# Mutations in an antibody Fv against a fibronectin type III domain-containing protein

The target is a fibronectin type III domain-containing protein from Pseudarthrobacter sp. NBSH8.

Target sequence: MRVCQGPRGAVVKVQGKSLLASWTAPASDGGFPVTDYLIGTSTDGVNWRTFGDGVSTAPNTKITGLLGKTEYLVRIAAVSEPGTGAWLTTTATTK

Starting Fv, numbered sequentially along each chain: VH: QVQLVQSGAEVKKPGSSVKVSCKASGGTFSKYSISWVRQAPGQGLEWMGGIIIILDITNYAQKFQGRVTITADESTSTAYMELSSLRSEDTAVYYCARNSSPSLLSYLDVWGQGTTVTVSS VL: QSVLTQPPSVSEAPRQRVTISCSGSSSNIGLFSVNWYQQLPGKAPKLLIYYNDERPSGVSDRFSGSKSGTSASLAISGLQSEDEADYYCAAYDLSLKARVFGGGTQLTVL

Here is the predicted structure of the unmutated complex.
Amino acid sequence: MRVCQGPRGAVVKVQGKSLLASWTAPASDGGFPVTDYLIGTSTDGVNWRTFGDGVSTAPNTKITGLLGKTEYLVRIAAVSEPGTGAWLTTTATTK
Amino acid sequence: QVQLVQSGAEVKKPGSSVKVSCKASGGTFSKYSISWVRQAPGQGLEWMGGIIIILDITNYAQKFQGRVTITADESTSTAYMELSSLRSEDTAVYYCARNSSPSLLSYLDVWGQGTTVTVSS
Amino acid sequence: QSVLTQPPSVSEAPRQRVTISCSGSSSNIGLFSVNWYQQLPGKAPKLLIYYNDERPSGVSDRFSGSKSGTSASLAISGLQSEDEADYYCAAYDLSLKARVFGGGTQLTVL
Repeated sequence: MRVCQGPRGAVVKVQGKSLLASWTAPASDGGFPVTDYLIGTSTDGVNWRTFGDGVSTAPNTKITGLLGKTEYLVRIAAVSEPGTGAWLTTTATTK
Repeated sequence: QVQLVQSGAEVKKPGSSVKVSCKASGGTFSKYSISWVRQAPGQGLEWMGGIIIILDITNYAQKFQGRVTITADESTSTAYMELSSLRSEDTAVYYCARNSSPSLLSYLDVWGQGTTVTVSS
Repeated sequence: QSVLTQPPSVSEAPRQRVTISCSGSSSNIGLFSVNWYQQLPGKAPKLLIYYNDERPSGVSDRFSGSKSGTSASLAISGLQSEDEADYYCAAYDLSLKARVFGGGTQLTVL
């Protein structure tokens, strides 16, 4: 069973304590359509909070509930019927 | 204005534990993380782990996993590092350092004076 | 042993300029900012440079930092005897999930 490749080209724009993330869909879905994206944040690279924005295939989200003036890792994966695909990880700092 | 003051030097036997304190003054303790870094004699700096105070989350470098415990007490603005099962190789100066934000991704902006721990065999 | 590679020592005459290199990888310097520390003999480390090239208040503009790709550099101009110290680069490493340091560079001012 093949999962999706990772999303591509993530851009994170800082909006105060929020992060506006956008990305490009994976180059390959592994033969199954993308049905959702999972978004996670971390301040230590080990403990990840999954950001719940509902089921959506939109390649963007506004990440809220973050601390101000704080460095975050942001990771994004596409989801299809076989499961969660590869993560694209980037970093951003809130205001 | 921010200062980190550490507990005094310790001499320990192999197999024992040491607990070093790090008291912060001059700032808001919970706005930051505290990291612990050690330096063996004549050697470089080695990050051991840290605590994100506001979230009460700890993370440890793989080398120290299972032997180190990092805690914090907000009421006294004090962080602690306990290293167990001491060996002669643990002889070092142990520093606490403040991360510039609650994130352990952030750089270390203020350092304590260091605590010498000697493990005699 | 050290994740970031620095020369073990550098030396230069007073009032001259020296650079200290720091070589890393895509999992650290390639993704995260570099900070530098000065450690005077017998003292705790002191933050010298953060966010690749920023100086904290109280740090002389004789110190400057830069980053290119997976490498970073600290430059010290107008060398003074008080600059004799060990210098460490540092960055977060995504693969190790830890802050990593260079092995340190001992600066001698002759």

All structures and binding outcomes here are computed predictions, not measurements.

## Heavy-chain Ser103 to His

Heavy-chain Ser103, in CDR-H3, hydrogen-bonds to the backbone of target Thr43 and Glu71. Should His be adopted, the target is predicted to be held far more weakly. The mutant cannot be placed reliably, probably because an imidazole ring does not fit where the small hydroxyl reaches the backbone. Ser103 stays.

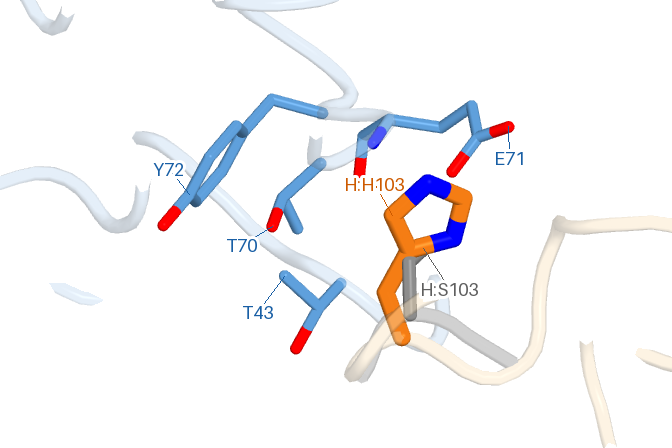
Heavy-chain Ser103 (gray) to His (orange), overlaid on the parent pose, with target Thr43, Thr70, Glu71 and Tyr72 (blue). Throughout, dashed lines are the polar contacts of just the one model drawn; only those that persist from model to model count as bonds in the text.

## Light-chain Tyr51 to Arg and Lys97 to Leu

Light-chain Tyr51 (CDR-L2) hydrogen-bonds to target Glu71, and light-chain Lys97 (CDR-L3) rests against target Gly45 and Val46. What the pair does is boost predicted binding, and this mutant becomes the parent sequence.

Arg51 only grazes Glu71, while Leu97 keeps both loop contacts. Heavy-chain Ile54, Asn59 and Pro102 lose interactions with target Leu67, Asp44 and Thr70, respectively. Leucine may suit the nonpolar Val46 better than lysine does, but neither mutation is isolated.

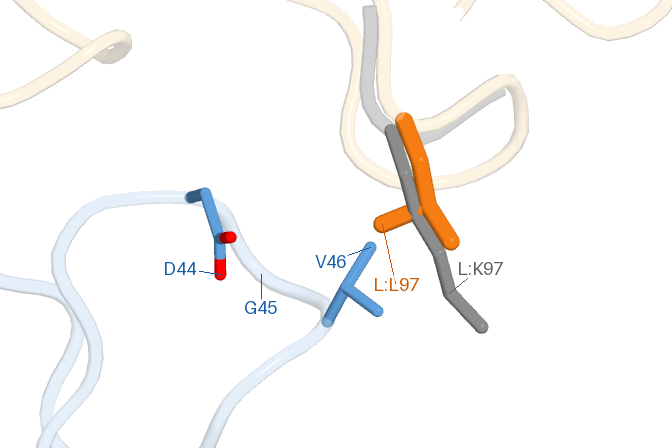
Light-chain Lys97 to Leu, with target Asp44, Gly45 and Val46.

## Heavy-chain Pro102 to Asn, Leu104 to Ile and Leu105 to His

In CDR-H3, Pro102 touches target Leu67, Leu104 pairs its backbone with target Thr43, and Leu105 spans target Thr43, Asp44 and Glu71 through Leu73. The triple change badly hurts modelled binding and is dropped. No dependable complex emerges. Lost proline rigidity, added β-branching or a polar ring at a packed site could each contribute.

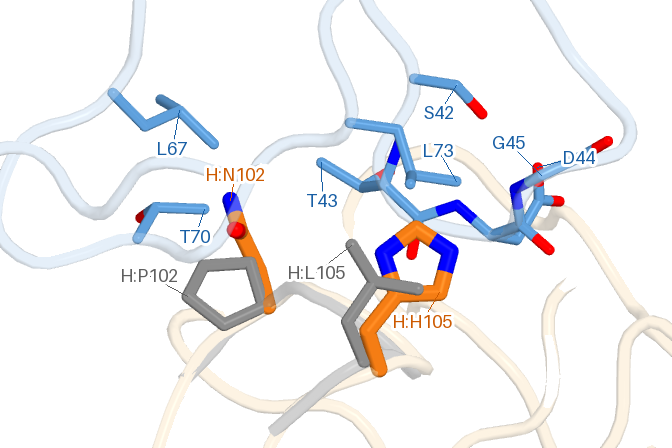
Heavy-chain Leu105 to His and Pro102 to Asn, overlaid on the parent pose, near target Thr43, Asp44, Leu67 and Leu73.

## Heavy-chain Leu105 to Met and light-chain Leu31 to Ile

Heavy-chain Leu105 bridges the target's Asp44 loop and Glu71 strand. Light-chain Leu31 (CDR-L1) contacts target Thr90 and Thr91, with a backbone hydrogen bond to the latter. For this pair, the predicted verdict is unfavorable, and both leucines stay.

Met105 loses Asp44 and Ile31 merely brushes Thr91, although heavy-chain Ile54 regains target Leu67. Both replacements are hydrophobic, which suggests that shape matters at one or both sites.

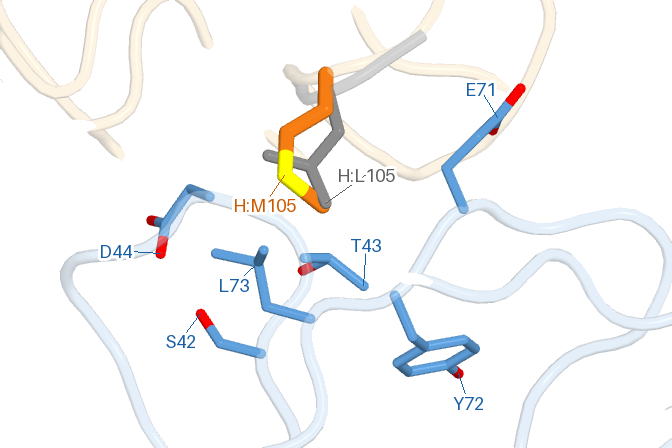
Heavy-chain Leu105 to Met, with target Thr43, Asp44 and Glu71 through Leu73.

## Heavy-chain Asn59 to Tyr

Heavy-chain Asn59, in CDR-H2, lies against target Val46. The thing to know about Tyr here is that it greatly weakens the computed interaction. The binding geometry becomes uncertain, plausibly because the ring is too bulky beside the target loop. The parent sequence stands.

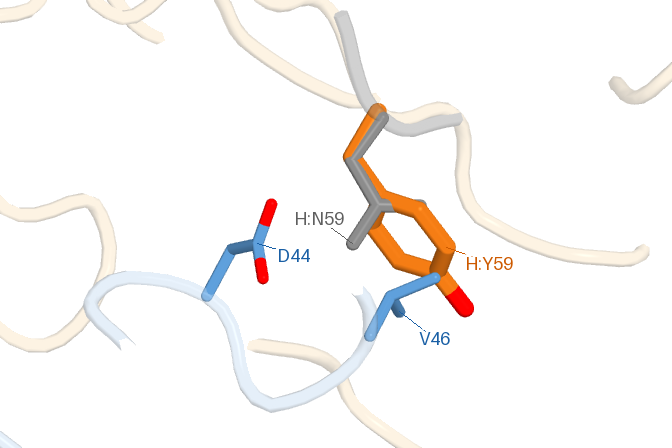
Heavy-chain Asn59 to Tyr, with target Asp44 and Val46.

## Heavy-chain Asn59 to Val, Ser103 to His and Leu105 to Asn

Heavy-chain Asn59 touches target Val46, while heavy-chain Ser103 and Leu105 both engage target Thr43 and Glu71. Should these mutations be adopted, a far weaker hold is expected, so they are discarded. The mutant has no reliable placement. His103 has the same effect alone and may suffice as an explanation, leaving the other mutations unjudged.

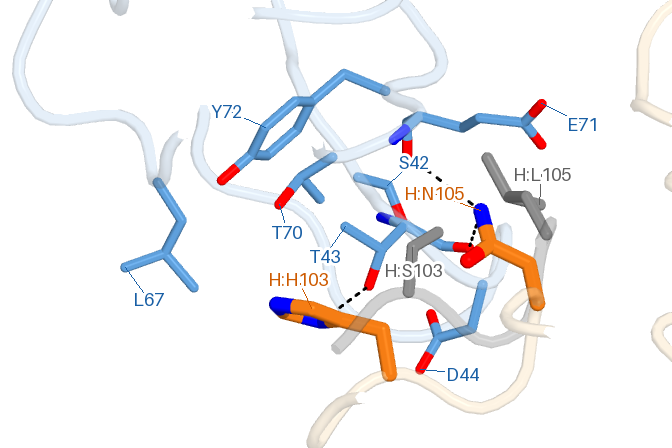
Heavy-chain Leu105 to Asn and Ser103 to His, with target Thr43, Asp44, Glu71 and Tyr72.

## Heavy-chain Ser101 to Gln and Leu105 to His, light-chain Arg51 to Lys

All three residues meet target Glu71: heavy-chain Ser101 by a hydrogen bond, heavy-chain Leu105 by packing, and light-chain Arg51 only faintly. What this combination does is sharply reduce predicted binding, and it is not kept. Its contacts cannot be assigned with confidence. Glutamine may be too long to replace the serine bond, and histidine too polar to replace leucine.

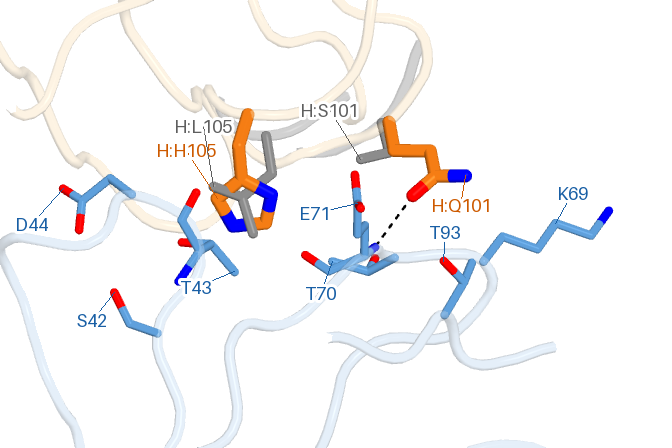
Heavy-chain Leu105 to His and Ser101 to Gln, with target Thr43, Asp44, Lys69 and Glu71.

## Heavy-chain Asn59 to Val and Ser100 to Asn, light-chain Leu97 to Tyr

Heavy-chain Asn59 contacts target Val46, heavy-chain Ser100 skims target Glu71, and light-chain Leu97 covers target Gly45 and Val46. The combined change helps predicted binding and gives the new parent sequence.

Val59 now meets target Asp44, Asn100 has no persistent contact, and Tyr97 keeps the leucine's partners. Elsewhere, heavy-chain Ser106 gains a hydrogen bond to Glu71, heavy-chain Ile54 reaches target Leu67, and light-chain Tyr92 settles against Asp44. The benefit may come from this wider adjustment, and no single mutation can be credited.

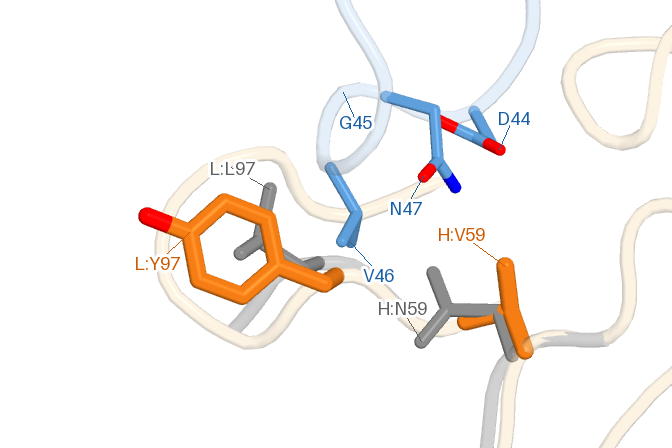
Light-chain Leu97 to Tyr and heavy-chain Asn59 to Val, with target Asp44 through Asn47.

## Light-chain Tyr97 to Gly

Light-chain Tyr97 lies over target Gly45 and Val46. For glycine, the computed binding verdict is favorable, and the mutation joins the parent sequence. Gly97 makes only glancing contact with target Asp44 and Val46, so contacts do not explain the gain. Less bulk or more backbone freedom may let CDR-L3 sit more comfortably.

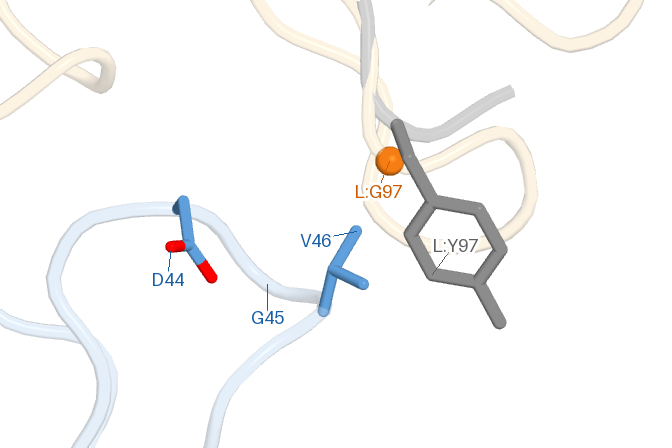
Light-chain Tyr97 to Gly, with target Asp44, Gly45 and Val46.

## Heavy-chain Ile52 to Tyr and Ser106 to Ala

Heavy-chain Ile52 (CDR-H2) sits against target Thr43 and Asp44, and heavy-chain Ser106 hydrogen-bonds to target Glu71. The main point about this pair is that it severely weakens the predicted interaction, so it is dropped.

Tyr52 retains only Thr43, Ala106 cannot make the hydroxyl bond, and heavy-chain Ile54 leaves target Leu67. New interactions from heavy-chain Val59 and Leu105 apparently do not compensate. Either mutation could be responsible.

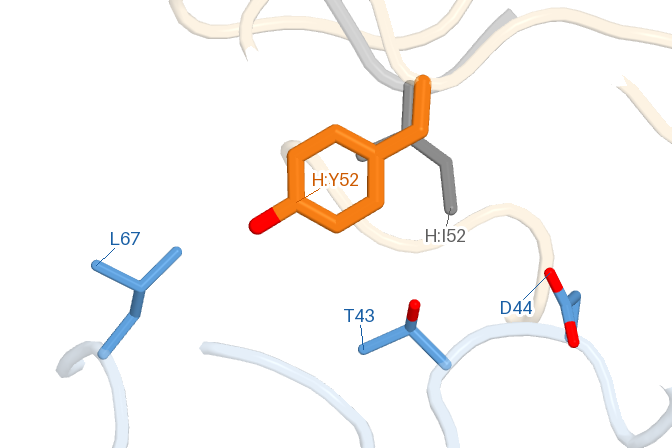
Heavy-chain Ile52 to Tyr, with target Thr43, Asp44 and Leu67.

## Heavy-chain Leu104 to Tyr

Heavy-chain Leu104 shares a backbone hydrogen bond with target Thr43 and leans on target Asp44. Should Tyr be adopted, the target is expected to be held much more weakly. Tyr104 preserves both interactions, but heavy-chain Ile52 and Leu105 lose Asp44, and heavy-chain Leu55 replaces Ile54 at target Leu67. The larger ring seems to displace its neighbors. Leu104 stays.

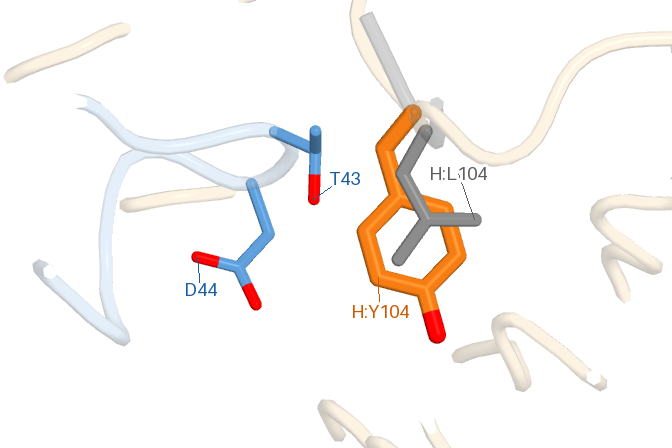
Heavy-chain Leu104 to Tyr, with target Thr43 and Asp44.

## Light-chain Arg51 to Leu and Tyr92 to Lys

Light-chain Arg51 grazes target Glu71, while light-chain Tyr92 (CDR-L3) rests on target Asp44 and hydrogen-bonds to its backbone. The double change greatly hurts modelled binding and is rejected. Leu51 has no stable contact, and Lys92 keeps the bond without the packing. Losing the ring, or the positive charge near Glu71, may be the cause.

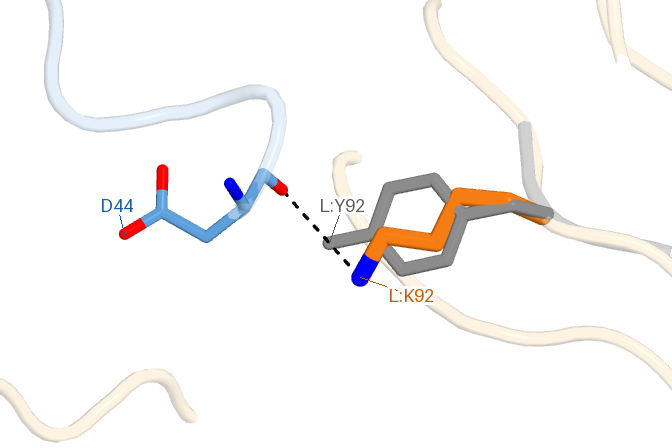
Light-chain Tyr92 to Lys, with target Asp44.

## Light-chain Tyr92 to Arg

Here light-chain Tyr92, a partner of target Asp44, changes alone. The predicted verdict is about neutral, and the parent sequence is retained. Arg92 keeps the backbone bond but not the packing, and several heavy-chain contacts shift, including loss of the Ser101 bond to target Glu71. The ring thus appears dispensable when arginine supplies the hydrogen bond.

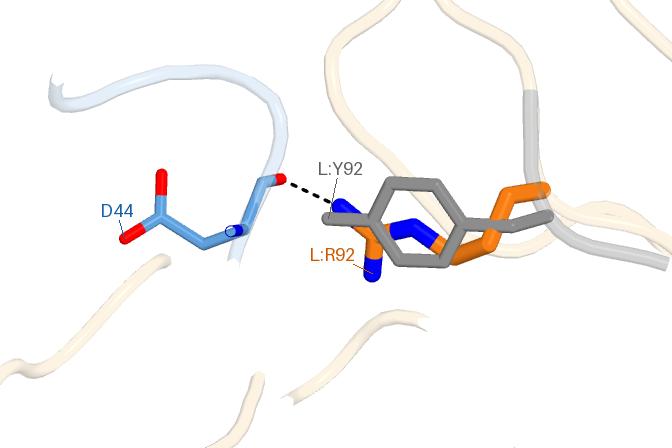
Light-chain Tyr92 to Arg, with target Asp44.

## Light-chain Leu94 to Gly

Light-chain Leu94, in CDR-L3, covers the target strand residues Leu73 and Thr89. The thing to know about glycine here is that it weakens the modelled interaction. Gly94 loses both partners and only brushes target Gly45, probably leaving a hydrophobic patch exposed. Leu94 stays.

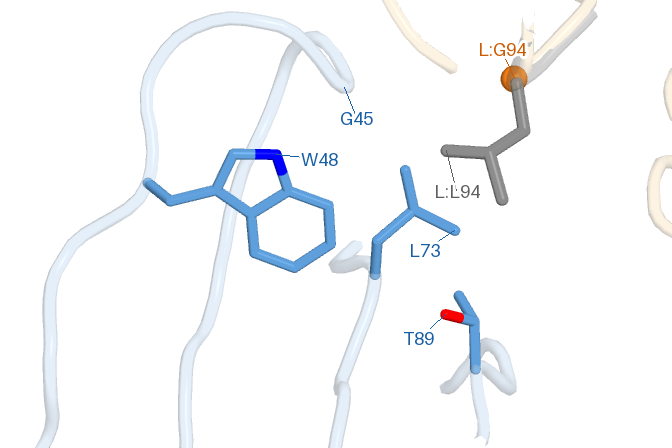
Light-chain Leu94 to Gly, with target Gly45, Trp48, Leu73 and Thr89.

## Heavy-chain Val59 to Ile and light-chain Phe32 to Tyr

Heavy-chain Val59 contacts target Asp44, and light-chain Phe32 (CDR-L1) lies on target Leu73 and Thr91. What these additions do is steeply reduce predicted binding, and neither is kept.

Ile59 adds target Val46 and Tyr32 keeps its partners, but heavy-chain Ser106 loses its bond to target Glu71. The extra methyl or hydroxyl may shift the fit, though the contacts hardly explain so large a drop.

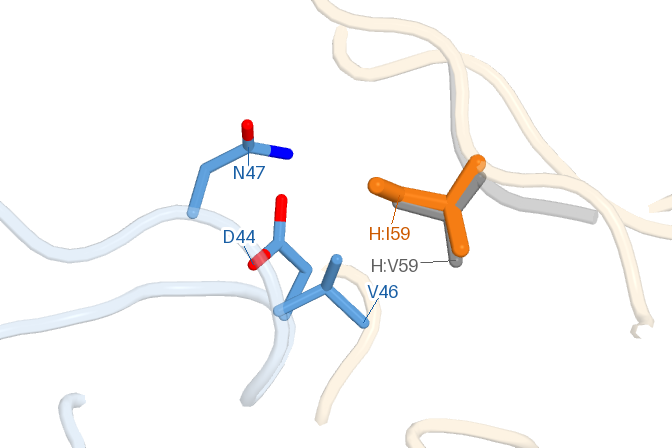
Heavy-chain Val59 to Ile, with target Asp44, Val46 and Asn47.

## The resulting design and the target's preferences

The best design carries heavy-chain Asn59 to Val and Ser100 to Asn, with light-chain Tyr51 to Arg and Lys97 to Gly. Its interface is confidently modelled, and it is predicted to bind far better than the starting Fv.

Final sequence: VH: QVQLVQSGAEVKKPGSSVKVSCKASGGTFSKYSISWVRQAPGQGLEWMGGIIIILDITVYAQKFQGRVTITADESTSTAYMELSSLRSEDTAVYYCARNNSPSLLSYLDVWGQGTTVTVSS VL: QSVLTQPPSVSEAPRQRVTISCSGSSSNIGLFSVNWYQQLPGKAPKLLIYRNDERPSGVSDRFSGSKSGTSASLAISGLQSEDEADYYCAAYDLSLGARVFGGGTQLTVL

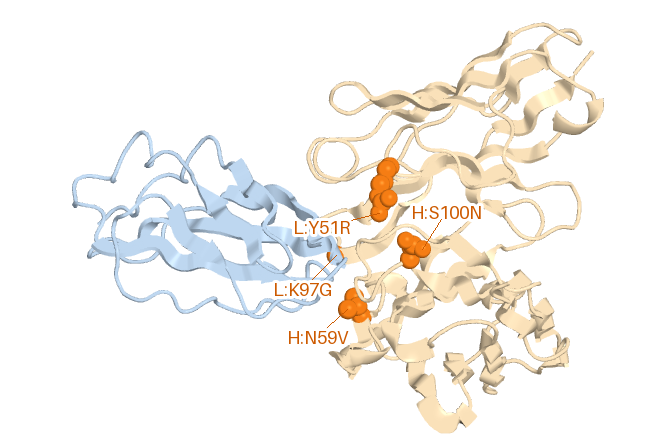
The final complex, with the target in pale blue, the Fv in pale orange and side chains that differ from the start as orange spheres.

The predictions favor a CDR-H3 that bridges the target's Thr43–Asp44 loop and its Glu71–Leu73 strand. Small hydroxyls at heavy-chain Ser101, Ser103 and Ser106 supply hydrogen bonds around target Glu71. Aliphatic heavy-chain Ile52, Val59, Leu104 and Leu105 enclose the loop, while heavy-chain Ile54 and Pro102 cover target Leu67.

In the light chain, they favor hydrophobic Leu31, Phe32 and Leu94 over target Leu73 and Thr89 through Thr91. Light-chain position 92 accepts Tyr or Arg as a donor to the target Asp44 backbone, and light-chain position 97 does best with glycine.

They disfavor rings at heavy-chain positions 59, 103 and 104, and removal of the light-chain Leu94 side chain. Replacing heavy-chain Leu105 or losing the heavy-chain Ser106 bond also looks risky, although that evidence comes only from combined mutations.